User: The target is peptidoglycan-associated lipoprotein from Sphingomonadales.

Target sequence: MTKSKLTISLFAGLVALTACSDHQPKTASLPPAPTTKAPAPTSNGNADVGAVRDTVVPGSHADFLRQVGTDMVHFALNSHDLDSEAKAILDREIQWFKKYPSTRVTIEGHCDERGTREYNIALGEKRADAVRDYLAKAGVANSINVISYGKERPLAMGSDEESWAQNRRAVTVTPN

Starting binder: DIYIRMFDSLMDEFEEEDEIDEGIVKFVFDIMKENPSLKDYVLSYAANGSEISKRILAKLEELEEEDNQ

The two are predicted to dock like this:
């Protein structure tokens, strides 16, 4: 059997025989994942490209996405280090937060499916901490909360590197 | 403490396996440098330890030697 370096995914079946460590006591204490959605509210009337910026409410999450370009930074496997692309995104977030210092911020940490639930909770926490620390060191005054969802909120559902790379992320959430 | 629970899950999940991802070991080492409670827990547990705790300690000794050069 060739190993894909991550045959651990088959562990789900074997783990049921070996050790039952699937109590997920943390789900009850975690807030629900906010939807970093594309805009549910009709507020923007996206039909008008030339006026999009004029119809977006300043300080809203839609405004954040428009000015920053994304609400996510991504990570390598088992890493919580911010690379240069992540830092460039966060530098744009910093500019936005300095304009809206009363906006509450939640940083969500996320992982791909590999590894134990508890490992991925810890890794997600460190990913979110890395973002919070970067923002705080830049002088962002906003209230910043951190939460880890571990592997429990996948963005992509596949068991392949393309999906896993999308899931290894931290998401910046603003209210609206 | 989520980091202690993380370490316990690694000990339970991977004890019978000989192959442990070195990225996971490095992550545990990175946390131990910042978290004295986890560091003390890992060190005190290893005497009775699983294969993962022995491998983590062996790697931690390598990484500490590199840091002290």

Reply: Every structure and binding outcome here comes from computation rather than experiment.

User: What does Y3L/M6V do to the binder?

Reply: It is predicted to be severely damaging. In the binder's first helix, Tyr3 rests against target Ala122 and Lys126, and Met6 against target Glu118, Tyr119 and Ala122. The variant has no reliable placement. Smaller side chains may leave this surface poorly covered, though neither mutation is isolated.

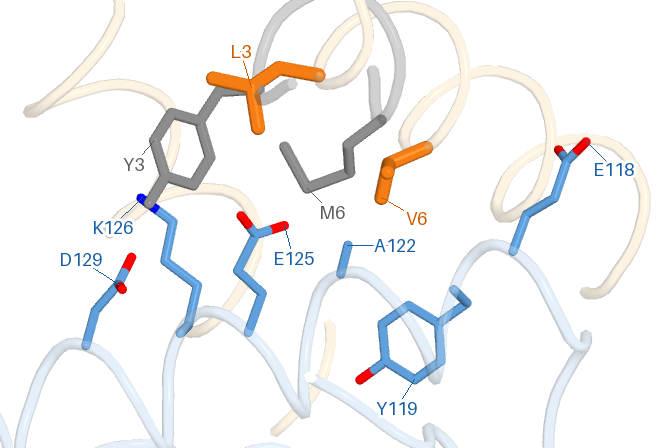
Y3L/M6V near target Glu118, Tyr119, Ala122 and Lys126, with old side chains gray, new ones orange and target residues blue. Here and below, any dashes link polar atoms that lie close in one sampled model; the text goes by what most predictions agree on, which may be fewer bonds.

User: What about Y3W/E13K?

Reply: The modelled interface deteriorates sharply. Tryptophan enlarges the ring beside target Ala122 and Lys126, while lysine reverses the charge of binder Glu13, which touches target Thr116. Either could explain why no convincing complex emerges.

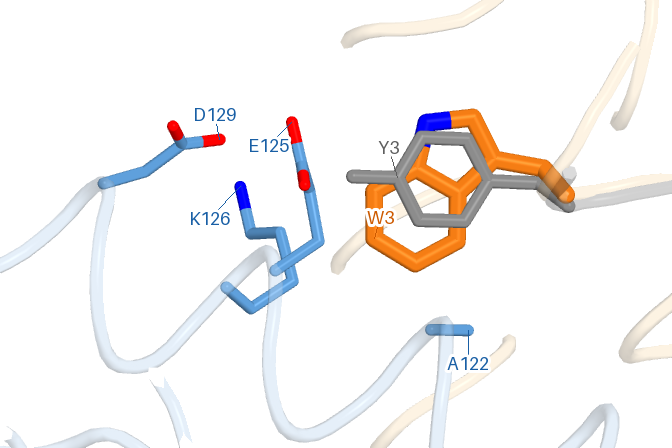
Y3W overlaid on the earlier pose, near target Ala122 and Lys126.

User: And M6Y alone?

Reply: This is predicted to be highly damaging, leaving the binder's position uncertain. Flexible methionine fits against target Glu118, Tyr119 and Ala122, where a rigid aromatic ring probably cannot settle.

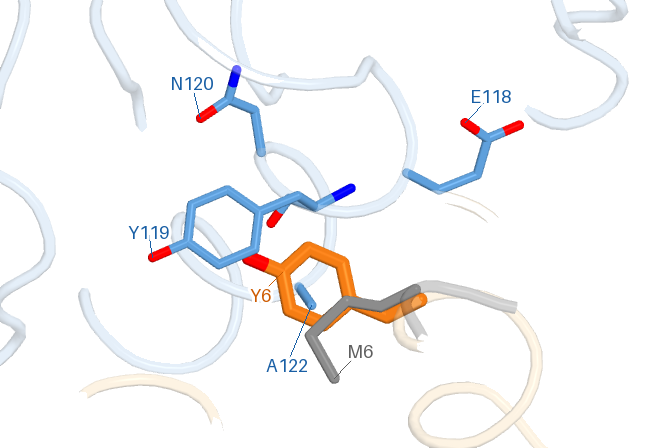
M6Y overlaid on the earlier pose, beside target Glu118, Tyr119 and Ala122.

User: How does E16I fare?

Reply: It is predicted to be tolerated. The binder shifts, but neither glutamate nor isoleucine at this first-helix position keeps a steady target contact, which may explain the indifference. The starting sequence remains the working design.

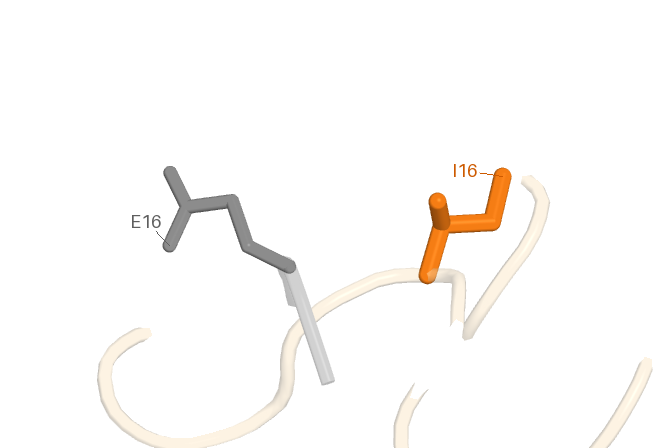
E16I with the old binder overlaid on the new pose and no target residue close enough to draw.

User: What happens with L10Q/F27D?

Reply: The modelled interface deteriorates badly. Binder Leu10 touches target Tyr119, and Phe27, in the binder's second helix, lies against target His80, Tyr119, Ala122, Leu123 and Lys126. No dependable arrangement remains, plausibly because polar replacements are costly to bury where two hydrophobic side chains sat.

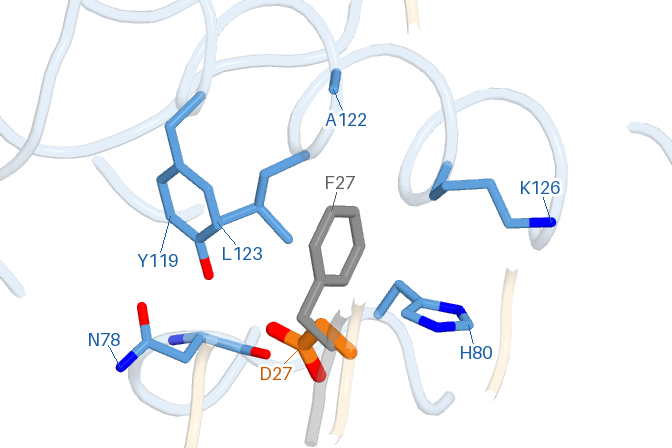
F27D overlaid on the earlier pose, among target His80, Tyr119, Leu123 and Lys126.

User: And I24L/E34W?

Reply: The pair is predicted to be very damaging. Leucine reshapes binder Ile24 beside target Tyr119, and tryptophan removes binder Glu34's salt bridge to target Lys126. The variant cannot be placed confidently, and the two effects cannot be separated.

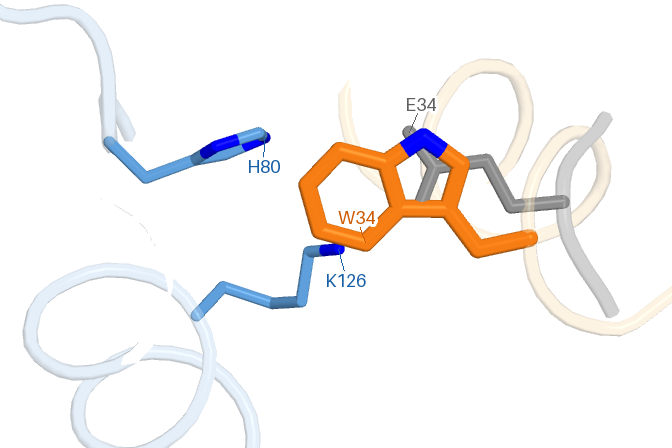
E34W overlaid on the earlier pose, near target His80 and Lys126.

User: What does E34D do?

Reply: The modelled interface holds about level, so the mutation is not kept. Aspartate preserves the charge but is shorter, and in the shifted pose it loses the bridge to target Lys126. That bridge therefore seems dispensable, and its loss alone is unlikely to explain I24L/E34W.

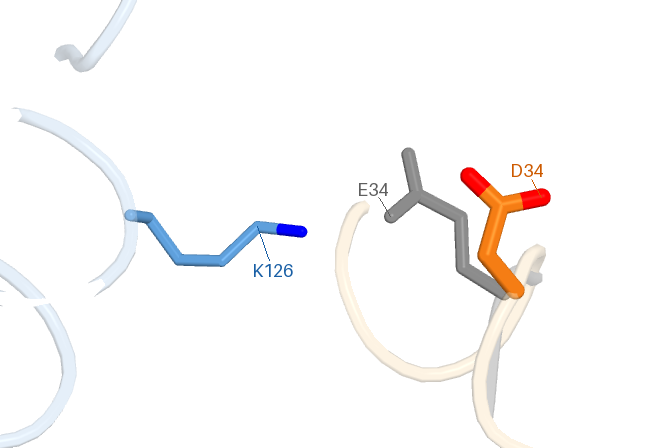
E34D beside target Lys126.

User: How about L10Y/E17Y?

Reply: It is predicted to be strongly damaging, with no trustworthy binding arrangement. Binder Leu10 meets target Tyr119, whereas binder Glu17 has no steady partner. Crowding at position 10 is plausible, but a contribution from E17Y cannot be excluded.

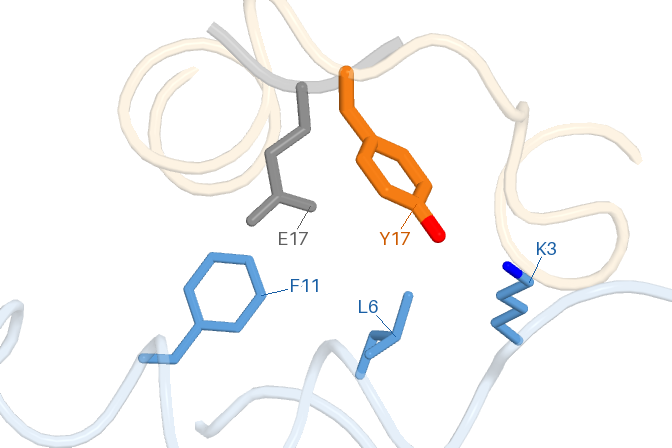
E17Y with target Lys3, Leu6 and Phe11.

User: And E13L/F27M?

Reply: Here the modelled interface deteriorates greatly. Leucine replaces the glutamate beside target Thr116, methionine replaces the ring beside target Tyr119 and Leu123, and the binder finds no clear position. Hydrophobicity may not substitute for phenylalanine's flat shape, although both mutations could matter.

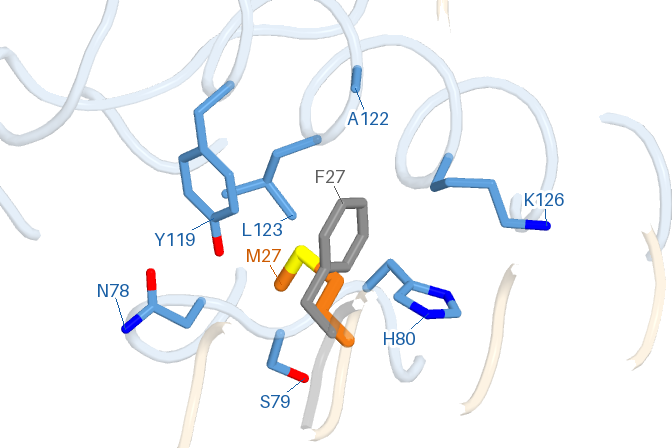
F27M overlaid on the earlier pose, among target His80, Tyr119, Ala122 and Leu123.

User: What comes of E13V/D67Y?

Reply: The modelled interface improves, and this becomes the working design. Binder Val13 only grazes target Thr116, where glutamate made fuller contact, and position 67, in the binder's fourth helix, has no steady partner before or after. The pose shifts, and binder Tyr3 loses contact with target Lys126. These contacts do not explain the gain, and neither mutation can be credited alone.

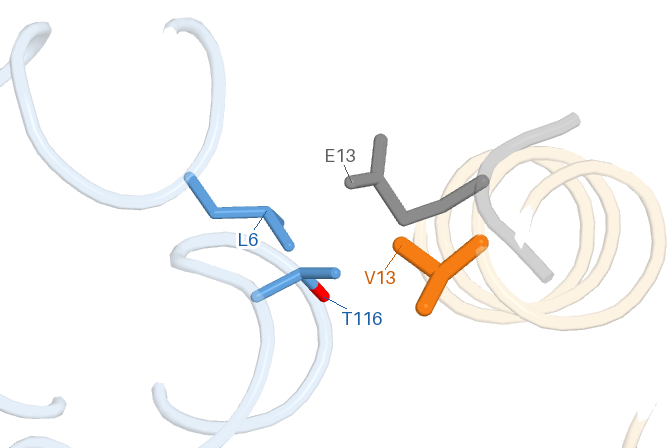
E13V near target Leu6 and Thr116, with the old binder overlaid on the new pose.

User: What does I2N/E17Y do on that background?

Reply: It is predicted to be severely damaging. Binder Ile2 leans on target Ala122 and Glu125, and polar asparagine may serve that packing poorly. However, E17Y again appears in a variant without a reliable placement, so it may share responsibility.

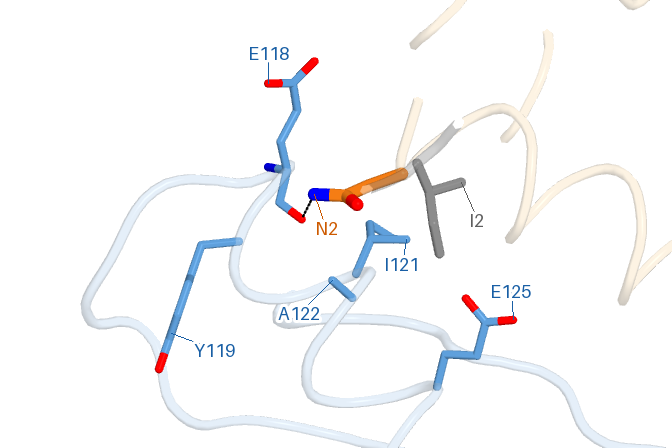
I2N near target Ile121, Ala122 and Glu125.

User: And M6Q/E17M?

Reply: The modelled interface deteriorates steeply, leaving no credible complex. Glutamine is about methionine's length but brings a polar amide to target Glu118, Tyr119 and Ala122. Since binder Glu17 lacks steady contacts, lost hydrophobic packing at position 6 is the likelier, though unproven, cause.

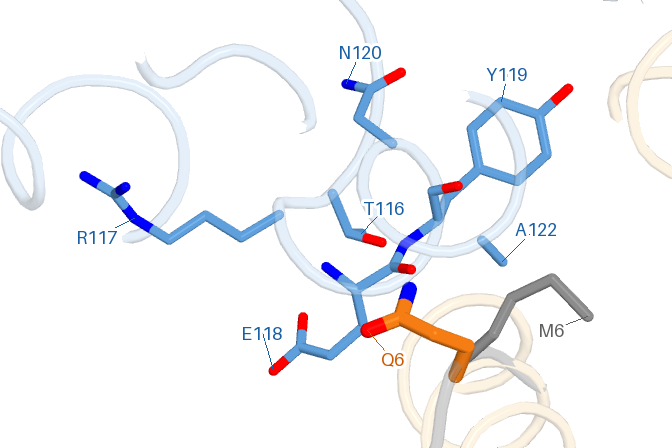
M6Q overlaid on the earlier pose, beside target Glu118, Tyr119 and Ala122.

User: How does F27Q/I31F fare?

Reply: This pair is predicted to be highly damaging. Glutamine removes the binder ring that reaches from target His80 to Lys126, while phenylalanine adds bulk where binder Ile31 touches that same lysine. The variant's position is unresolved, so a ring one helical turn away apparently does not compensate.

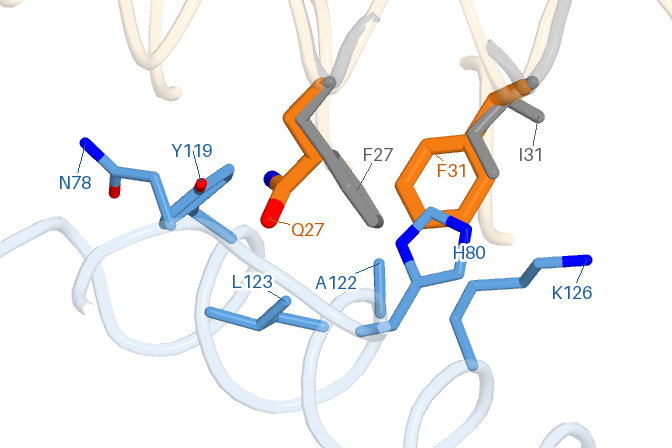
F27Q/I31F overlaid on the earlier pose, near target His80, Tyr119, Leu123 and Lys126.

User: What about E16R/F27Y?

Reply: The modelled interface deteriorates heavily. The binder adopts a different pose, with its Tyr27 leaving phenylalanine's site to touch target Ile121 and Ser148 and hydrogen-bond to the latter's backbone. Binder position 16 still has no steady contact. The added hydroxyl may suit the original site poorly, though arginine's charge could also contribute.

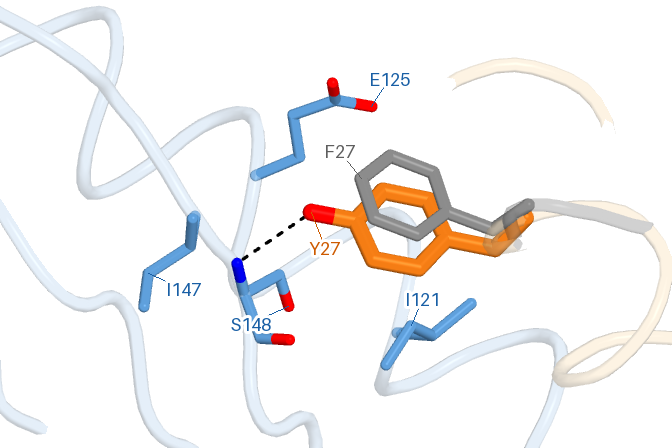
F27Y near target Ile121 and Ser148, with the old binder overlaid on the new pose.

User: And I24Q?

Reply: It is predicted to be advantageous and joins the working design. Like isoleucine, binder Gln24 lies against target Tyr119, but the pose shifts and binder Tyr3 regains target Lys126. A longer side chain with a polar tip may suit this spot near the target's loops, although no new hydrogen bond from it is evident.

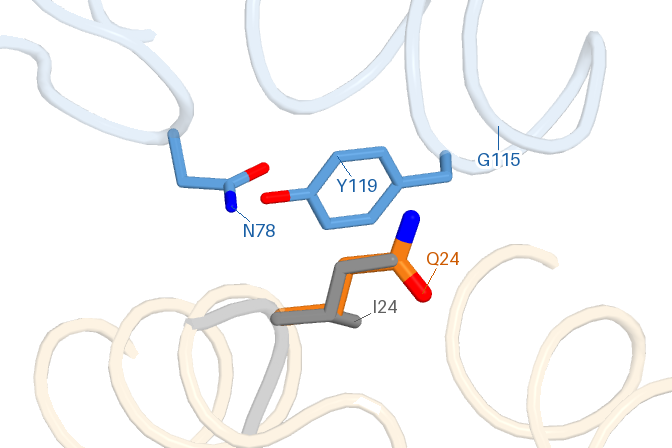
I24Q near target Asn78, Gly115 and Tyr119, with the old binder overlaid on the new pose.

User: What does Q24N/D30Q do?

Reply: It is predicted to be very damaging, and the binder loses its defined placement. Asparagine shortens the side chain touching target Tyr119, while glutamine replaces binder Asp30, which hydrogen-bonds to target His80. Reduced reach, a disturbed hydrogen bond or both could be responsible.

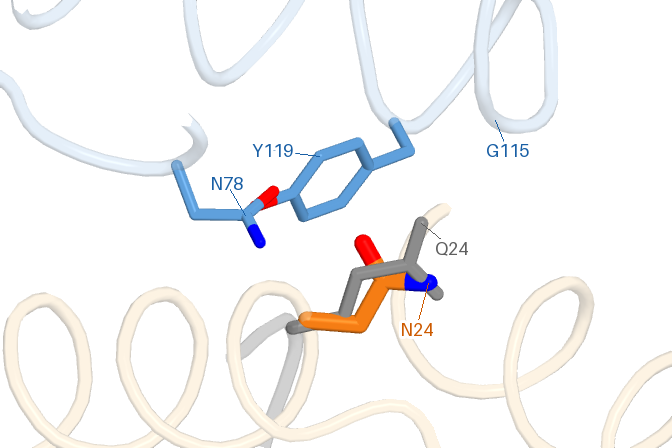
Q24N overlaid on the earlier pose, near target Asn78, Gly115 and Tyr119.

User: Which design comes out best overall?

Reply: The one carrying E13V/I24Q/D67Y, whose interface is confidently modelled and predicted to be far better than the starting one.

Final sequence: DIYIRMFDSLMDVFEEEDEIDEGQVKFVFDIMKENPSLKDYVLSYAANGSEISKRILAKLEELEEEYNQ

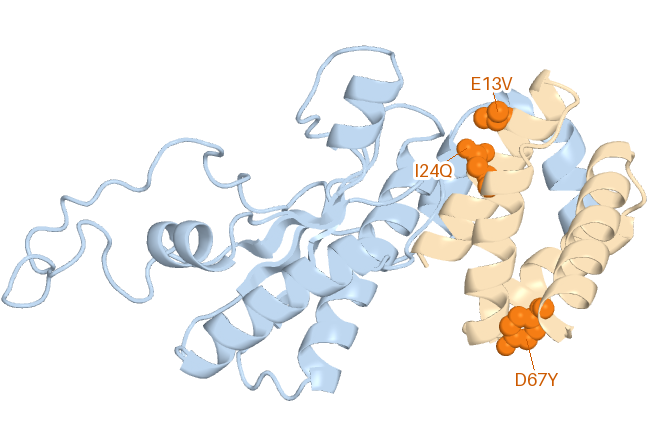
The whole final complex, with the target pale blue, the binder pale orange and the E13V/I24Q/D67Y side chains as orange spheres.

User: What does this target want from a binder?

Reply: The predictions favor mostly hydrophobic cover of the target helix from Glu118 to Lys126. Binder position 27 appears to want a plain aromatic ring, although it is never varied alone, and position 6 a flexible, nonpolar methionine. Binder Ile2, Tyr3, Leu10 and Ile31 supply the surrounding packing.

Polar residues complete the modelled interface. Binder Ser9 hydrogen-bonds to target Thr116, binder Asp30 does so to target His80, and glutamine is favored over isoleucine at binder position 24. The salt bridge from binder Glu34 seems optional, and binder Val13 and Tyr67 are supported only as a pair.

The predictions argue most directly against tyrosine at binder position 6. More tentatively, because those mutations come in pairs, they disfavor shrinking Met6, replacing Phe27 even with a close relative, and putting polar side chains at binder positions 2, 6 or 10.